# Residue replacements in an antibody Fv against a PepSY domain-containing protein

The target was a PepSY domain-containing protein: MSPGIGLMKRRLEKEKDAIALAVSGIAKKYNAVPDTIETLETKYHEDAGDWYVALGWDEKKAIIKMDSVQGTITEIKEI

The starting Fv, numbered sequentially along each chain, was: VH: QITLKESGPTLVKPTQTLTLTCTFSGFSLSTNVLAVSWIRQPPGKALEWLASIYVNDSKNYNPSLKSRLTVTKDTSKNQVVLTMTNMDPVDTATYYCARIELQLAMYWGQGTLVTVSS VL: DIQMTQSPSSLSTSVGDRVTITCRASQDISTFLAWYQQKPGKAPKLLIYDASSLESGVASRFSGSGSGTDFTFTISSLQPEDVATYFCQQGMKGQVTFGQGTKLEIK

Modelled complex:
Amino acid sequence: MSPGIGLMKRRLEKEKDAIALAVSGIAKKYNAVPDTIETLETKYHEDAGDWYVALGWDEKKAIIKMDSVQGTITEIKEI
Amino acid sequence: QITLKESGPTLVKPTQTLTLTCTFSGFSLSTNVLAVSWIRQPPGKALEWLASIYVNDSKNYNPSLKSRLTVTKDTSKNQVVLTMTNMDPVDTATYYCARIELQLAMYWGQGTLVTVSS
Amino acid sequence: DIQMTQSPSSLSTSVGDRVTITCRASQDISTFLAWYQQKPGKAPKLLIYDASSLESGVASRFSGSGSGTDFTFTISSLQPEDVATYFCQQGMKGQVTFGQGTKLEIK
């Protein structure tokens, strides 16, 4: 196990790329129009190499968890 | 470091409206805060969630209490305000505000005891 | 909506013992579960978030595990300062719900 996932090459290095992936995921799962999806908050968890993005659309809210190394959505959770 | 402090009356009479204010110090409401929630705890009893207000001003209320609750925020004062109508002695509790981060974990204020009595 | 069932409701044990507390969710909440310590007259303090992640500044004797509906909180070796009530919390589907708490005492 590396002593810090942040030293590894990541497919999701920038916040904007994490947001774009999260928006794509919500648009696909809920048939939502991307321009209507609002970014509520973002956080990068350095030790685990995970992006968390909270999005809002159509009176709904969700947290999207993404693996920064692989550049994949791992969970979508309505809140 | 963000800290929260509840303020408001400690004694209210039955039928009165309770107004509580949660004041943030440290960073602004928009930094590392997904939502602010209000929770109460009657003496010796379990915690009961009341309401949450999100950074985009959307709100969720405990369905059993929704008709009595209003939560608002004033970003310029770093404040979140809870209003609860028609107070009754069973509403005697410690009232907490808490900030919610993206992992849905809560960071709590110190709490304020509100006694509802004639 | 989502109910949290916590057990036991109270526990009395000795310094140095292992303490285990469980929470069960009525629906799948993935890993979105947190554990708190509350001492009398004090606000709850976050110990564990995301089911198993230790909050900064929290002693390593505290740990959490589980996913889905079944979650476990452990104190590996009970210390005198650990006398408190412990409870779990979830925040999915537009609501926040808590376990009823476990009052932990030392014999």

All structures and binding effects described here were computed and would need confirming by experiment.

## Gly for VH Gln103, Tyr for VL Gly91

Applied to the starting design, glycine in place of VH Gln103 with tyrosine in place of VL Gly91 was predicted to disfavor binding strongly. Gln103 had rested against target Tyr52, while Gly91 grazed target Ile79. The mutant could not be placed reliably, so lost packing or crowding remained conjecture. The starting design stayed the running best.

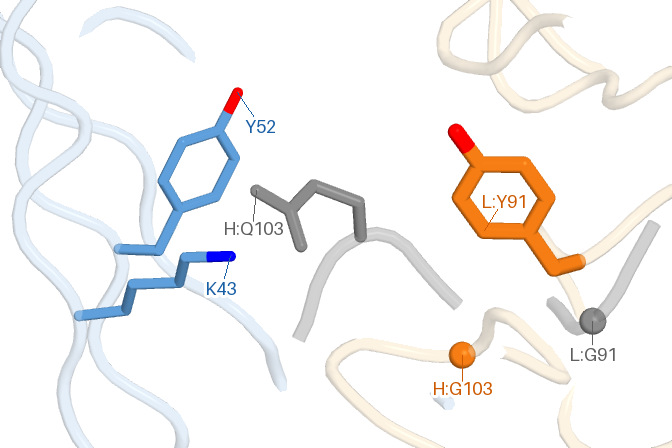
VH Gly103 and VL Tyr91 are overlaid on the earlier pose, with old side chains gray, new ones orange, and target Lys43 and Tyr52 blue. Dashes in these pictures mark polar contacts in a single prediction; some don't hold up in repeat predictions, and the text doesn't count them.

## Ile for VH Val55, His for VH Leu102

The computed effect on affinity of isoleucine in place of VH Val55 and histidine in place of VH Leu102 was severely detrimental. Val55 had touched target Leu40, and Leu102 had lain across target Glu41, Thr42, Lys43, Tyr52 and Ala54. No dependable complex emerged; a polar ring perhaps suited that strand surface poorly.

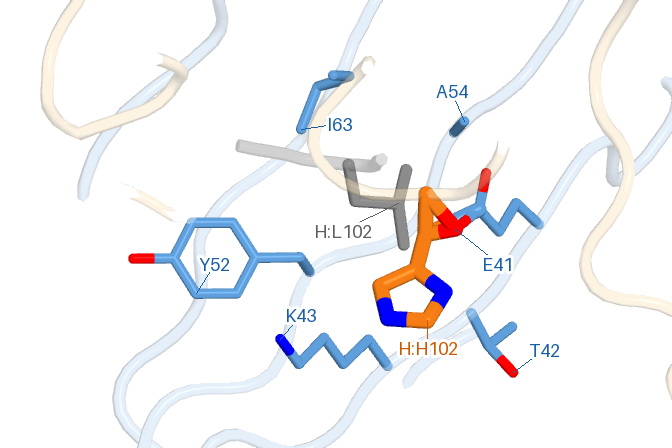
VH His102 is shown with target Glu41, Thr42, Lys43, Tyr52, Ala54 and Ile63.

## Ser for VH Tyr54, Arg for VL Ser30

Introducing serine in place of VH Tyr54 and arginine in place of VL Ser30 lowered predicted binding. Tyr54 had leaned on target Lys61, while Ser30 hydrogen-bonded to target Glu75 and touched Lys77. The new contacts were uncertain, but removing a ring or adding positive charge near Lys77 could have hurt.

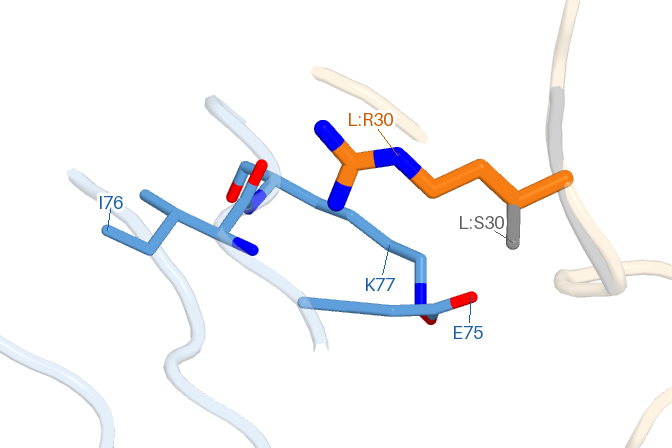
VL Arg30 is overlaid on the earlier pose beside target Glu75, Ile76 and Lys77.

## Leu for VH Val55

With leucine in place of VH Val55, modelled affinity was compromised. Valine had packed against target Leu40, whereas the mutant's position was unclear. Both side chains are hydrophobic, so size or shape probably mattered.

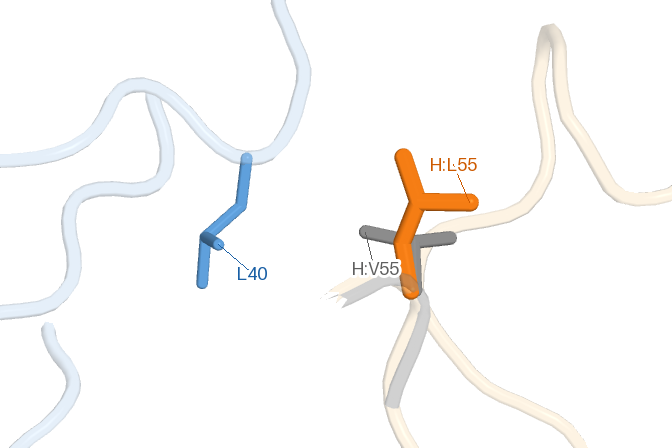
VH Leu55 is shown with target Leu40.

## Tyr for VH Leu34, Val for VH Asn56

Tyrosine in place of VH Leu34 and valine in place of VH Asn56 were predicted to render the Fv far less potent at binding. Both original residues had met target Leu40. Bulkier or branched side chains may have spoiled that fit, though no trustworthy structure showed how.

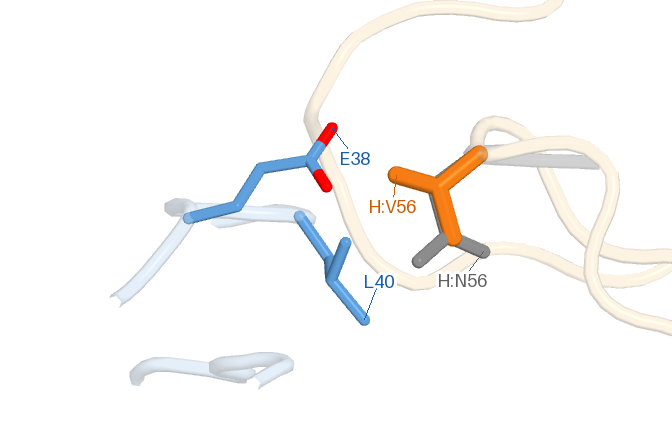
VH Val56 is overlaid on the earlier pose near target Glu38 and Leu40.

## Phe for VL Gly94

Built with phenylalanine in place of VL Gly94, this mutant was a much weaker predicted binder than the running best. Glycine had only brushed target Ile79. The mutant found no convincing fit, suggesting that the loop needed glycine's small size or backbone freedom.

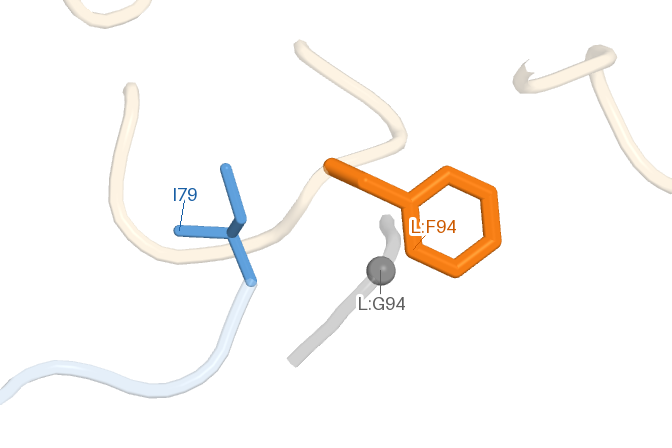
VL Phe94 is shown with target Ile79.

## Ile for VH Ser58

Applied to the running best, isoleucine in place of VH Ser58 strongly disfavored modelled binding. Serine had scarcely reached target Lys61, and isoleucine's contacts were unresolved. So slight a contact did not explain the loss.

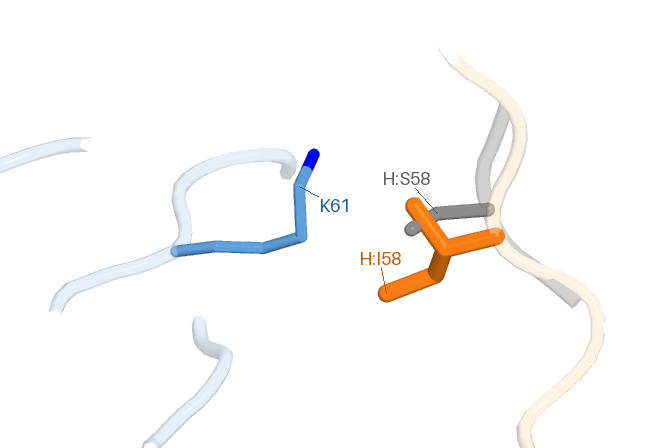
VH Ile58 is overlaid on the earlier pose near target Lys61.

## Gly for VH Leu102, Ile for VL Phe32

The expected effect on affinity of glycine in place of VH Leu102 and isoleucine in place of VL Phe32 was highly detrimental. Leu102 had covered the patch around target Ala54, and Phe32 had contacted target Ile63 and Lys77. Lost hydrophobic surface was a plausible cause, although the mutant's placement was doubtful.

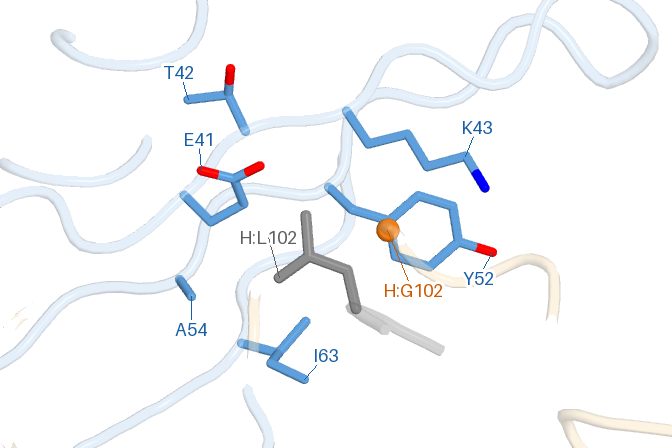
VH Gly102 is overlaid on the earlier pose near target Lys43, Tyr52 and Ala54.

## Glu for VH Leu102, Asp for VL Ser30

Introducing glutamate in place of VH Leu102 and aspartate in place of VL Ser30 sharply lowered computed binding. The original residues had contacted target Glu41 and Glu75, respectively. Repulsion between acids, or the cost of burying a charge, might explain why no reliable complex resulted.

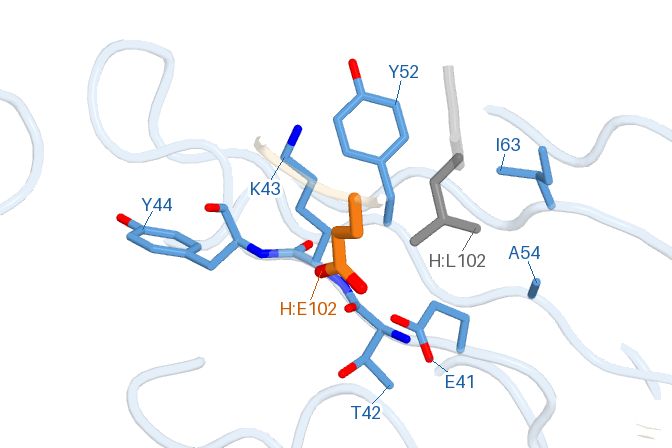
VH Glu102 is overlaid on the earlier pose near target Glu41, Lys43 and Tyr52.

## Trp for VH Tyr54

With tryptophan in place of VH Tyr54, predicted affinity was essentially unaltered. The larger ring kept the packing against target Lys61 and also reached Ile79. That extra contact brought no evident benefit, and tyrosine was retained.

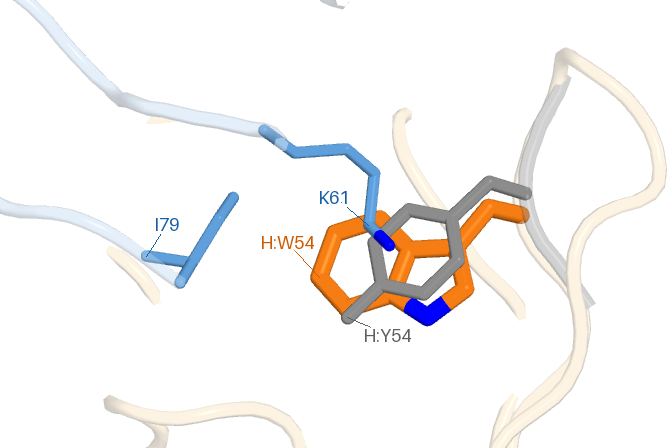
VH Trp54 is shown with target Lys61 and Ile79.

## Glu for VL Asp50, Tyr for VL Gly94

Glutamate in place of VL Asp50 and tyrosine in place of VL Gly94 were expected to make the Fv a far less potent binder. Asp50 had hydrogen-bonded to target Tyr52, and Gly94 had skimmed target Ile79. The new geometry was uncertain, but the phenylalanine mutant suggested that a ring at VL position 94 could suffice for the loss.

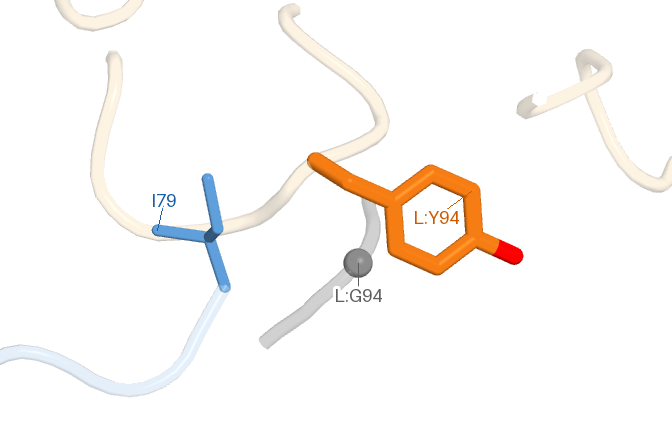
VL Tyr94 is shown with target Ile79.

## Tyr for VH Leu34, Gln for VH Asn60

Built with tyrosine in place of VH Leu34 and glutamine in place of VH Asn60, this mutant was the weaker predicted binder. Leu34 had adjoined target Leu40, while Asn60 lay just within reach of target Lys61. Neither Tyr34 mutant gave a credible complex, which cast suspicion on tyrosine without isolating its effect.

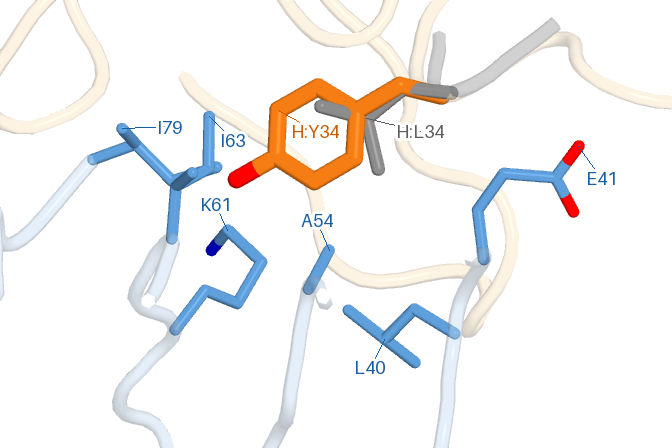
VH Tyr34 is overlaid on the earlier pose near target Leu40, Lys61 and Ile63.

## Arg for VH Gln103, Gly for VL Lys93

Applied to the running best, arginine in place of VH Gln103 with glycine in place of VL Lys93 strongly favored predicted binding. Arginine kept glutamine's contact with target Tyr52 and added packing against Lys43, despite their like charges. Gly93 preserved the hydrogen bond to target Glu78, which joined backbones and needed no side chain.

Elsewhere, VH Tyr54 gained packing against target Ile79, as did VH Ser58 against target Lys61, while VL Phe32 lost its contact with target Lys77. Added packing or a freer VL loop may have helped, but neither replacement was tested alone. This mutant became the running best.

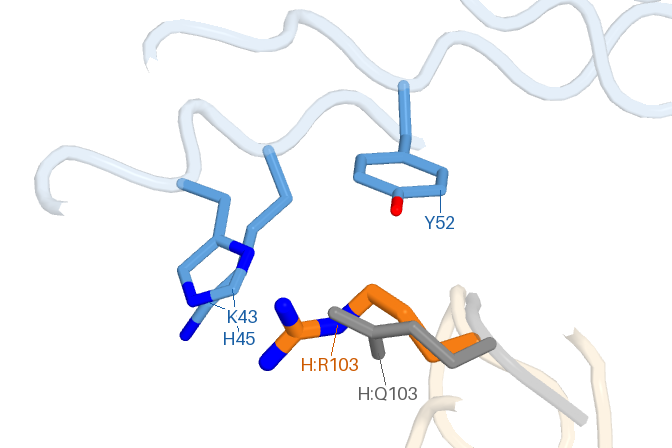
VH Arg103 is shown with target Lys43, His45 and Tyr52.

## Leu for VL Met92

The computed effect on affinity of leucine in place of VL Met92 was beneficial. Both residues lay against target Lys77, so the contacts did not explain the gain, though the less flexible leucine may have cost less to immobilize. The replacement was carried forward.

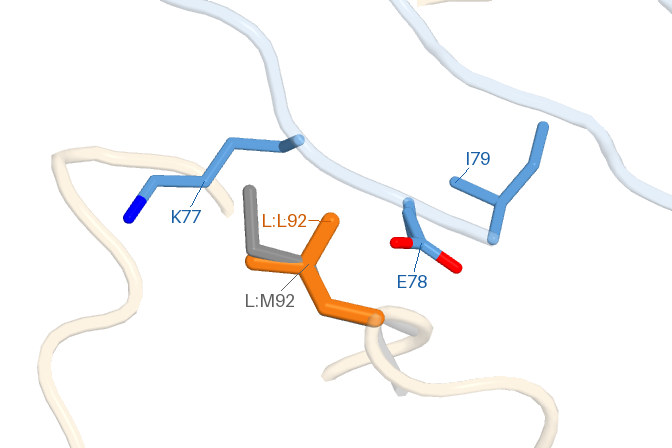
VL Leu92 is shown with target Lys77, Glu78 and Ile79.

## Gln for VH Leu102, Tyr for VL Asp50

Introducing glutamine in place of VH Leu102 and tyrosine in place of VL Asp50 greatly lowered expected binding. Leu102's patch now included target Ile63, and Asp50 still bonded to target Tyr52. Burying a polar amide or losing that hydrogen bond may have contributed, but no clear binding arrangement emerged.

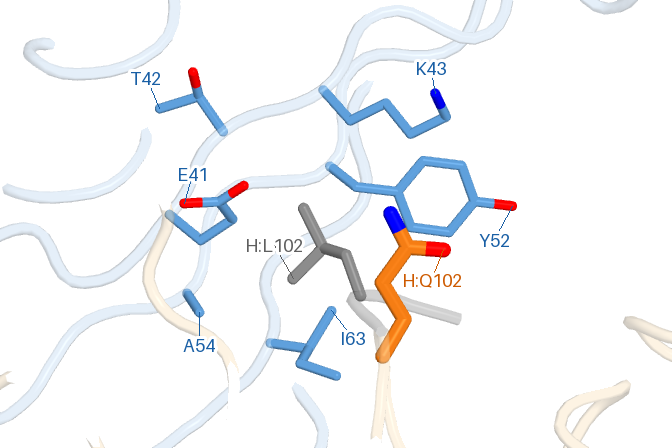
VH Gln102 is overlaid on the earlier pose near target Tyr52, Ala54 and Ile63.

## Ala for VL Gly91

With alanine in place of VL Gly91, modelled affinity was about the same. Each residue made only glancing contact with target Ile79. The added methyl group seemed tolerated but unproductive, and glycine stayed.

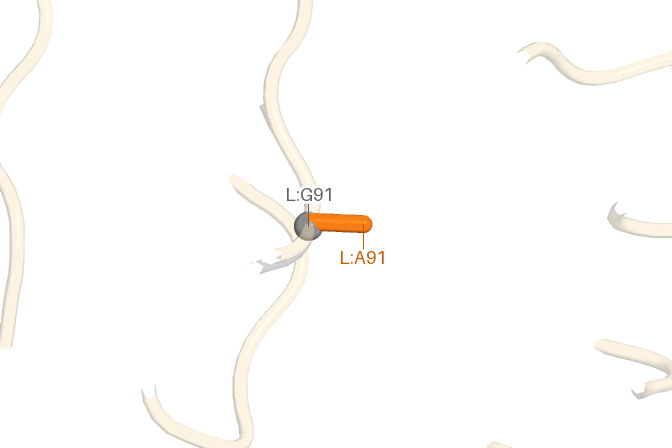
VL Ala91 is shown with no target residue close enough to draw.

## Arg for VH Ser58, Arg for VL Ser30

Arginine in place of both VH Ser58 and VL Ser30 was predicted to render the Fv much less potent at binding. The serines had hydrogen-bonded to target Lys61 and Glu75, respectively. The mutant's contacts were indeterminate, but long cationic side chains may have fitted poorly near target Lys61 and Lys77. Both serines were kept.

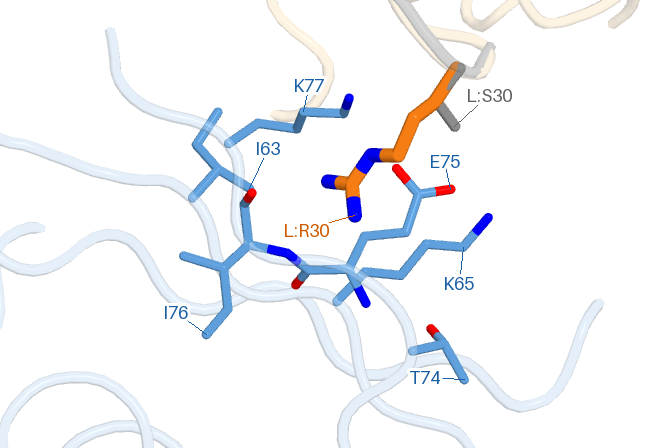
VL Arg30 is overlaid on the earlier pose near target Lys65, Glu75 and Lys77.

## The overall best design

The best design carried VH Arg103, VL Leu92 and VL Gly93, and was predicted to bind far better than the start, through a confidently modelled interface.

Its sequence was: VH: QITLKESGPTLVKPTQTLTLTCTFSGFSLSTNVLAVSWIRQPPGKALEWLASIYVNDSKNYNPSLKSRLTVTKDTSKNQVVLTMTNMDPVDTATYYCARIELRLAMYWGQGTLVTVSS VL: DIQMTQSPSSLSTSVGDRVTITCRASQDISTFLAWYQQKPGKAPKLLIYDASSLESGVASRFSGSGSGTDFTFTISSLQPEDVATYFCQQGLGGQVTFGQGTKLEIK

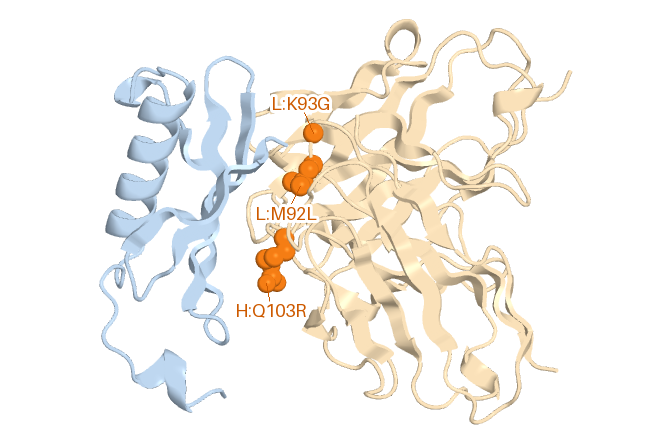
The final complex is shown with the target pale blue, the Fv pale orange and the replaced side chains as orange spheres.

## What the target favored

The predictions favored hydrophobic packing across the target's strands. VH Leu102 covered target Glu41 to Lys43, Tyr52, Ala54 and Ile63, with VH Leu104 and VL Phe32 also meeting Ile63. VH Leu34, Val55 and Asn56 gathered around target Leu40, and either tyrosine or tryptophan served at VH position 54. Leucine was preferred to methionine at VL position 92, and VH Arg103 and VL Gly93 were favored as a pair.

Short polar side chains supplied hydrogen bonds: VH Ser58 and Asn60 to target Lys61, VL Ser30 to target Glu75, and VL Asp50 to target Tyr52. VL Asp28 formed a salt bridge with target Lys77.

The predictions argued directly against leucine at VH position 55, isoleucine at VH position 58 and an aromatic ring at VL position 94. On the less certain evidence of paired replacements, they also disfavored glycine or polar residues at VH position 102, tyrosine at VH position 34, either charge at VL position 30, and larger residues in place of VL Asp50.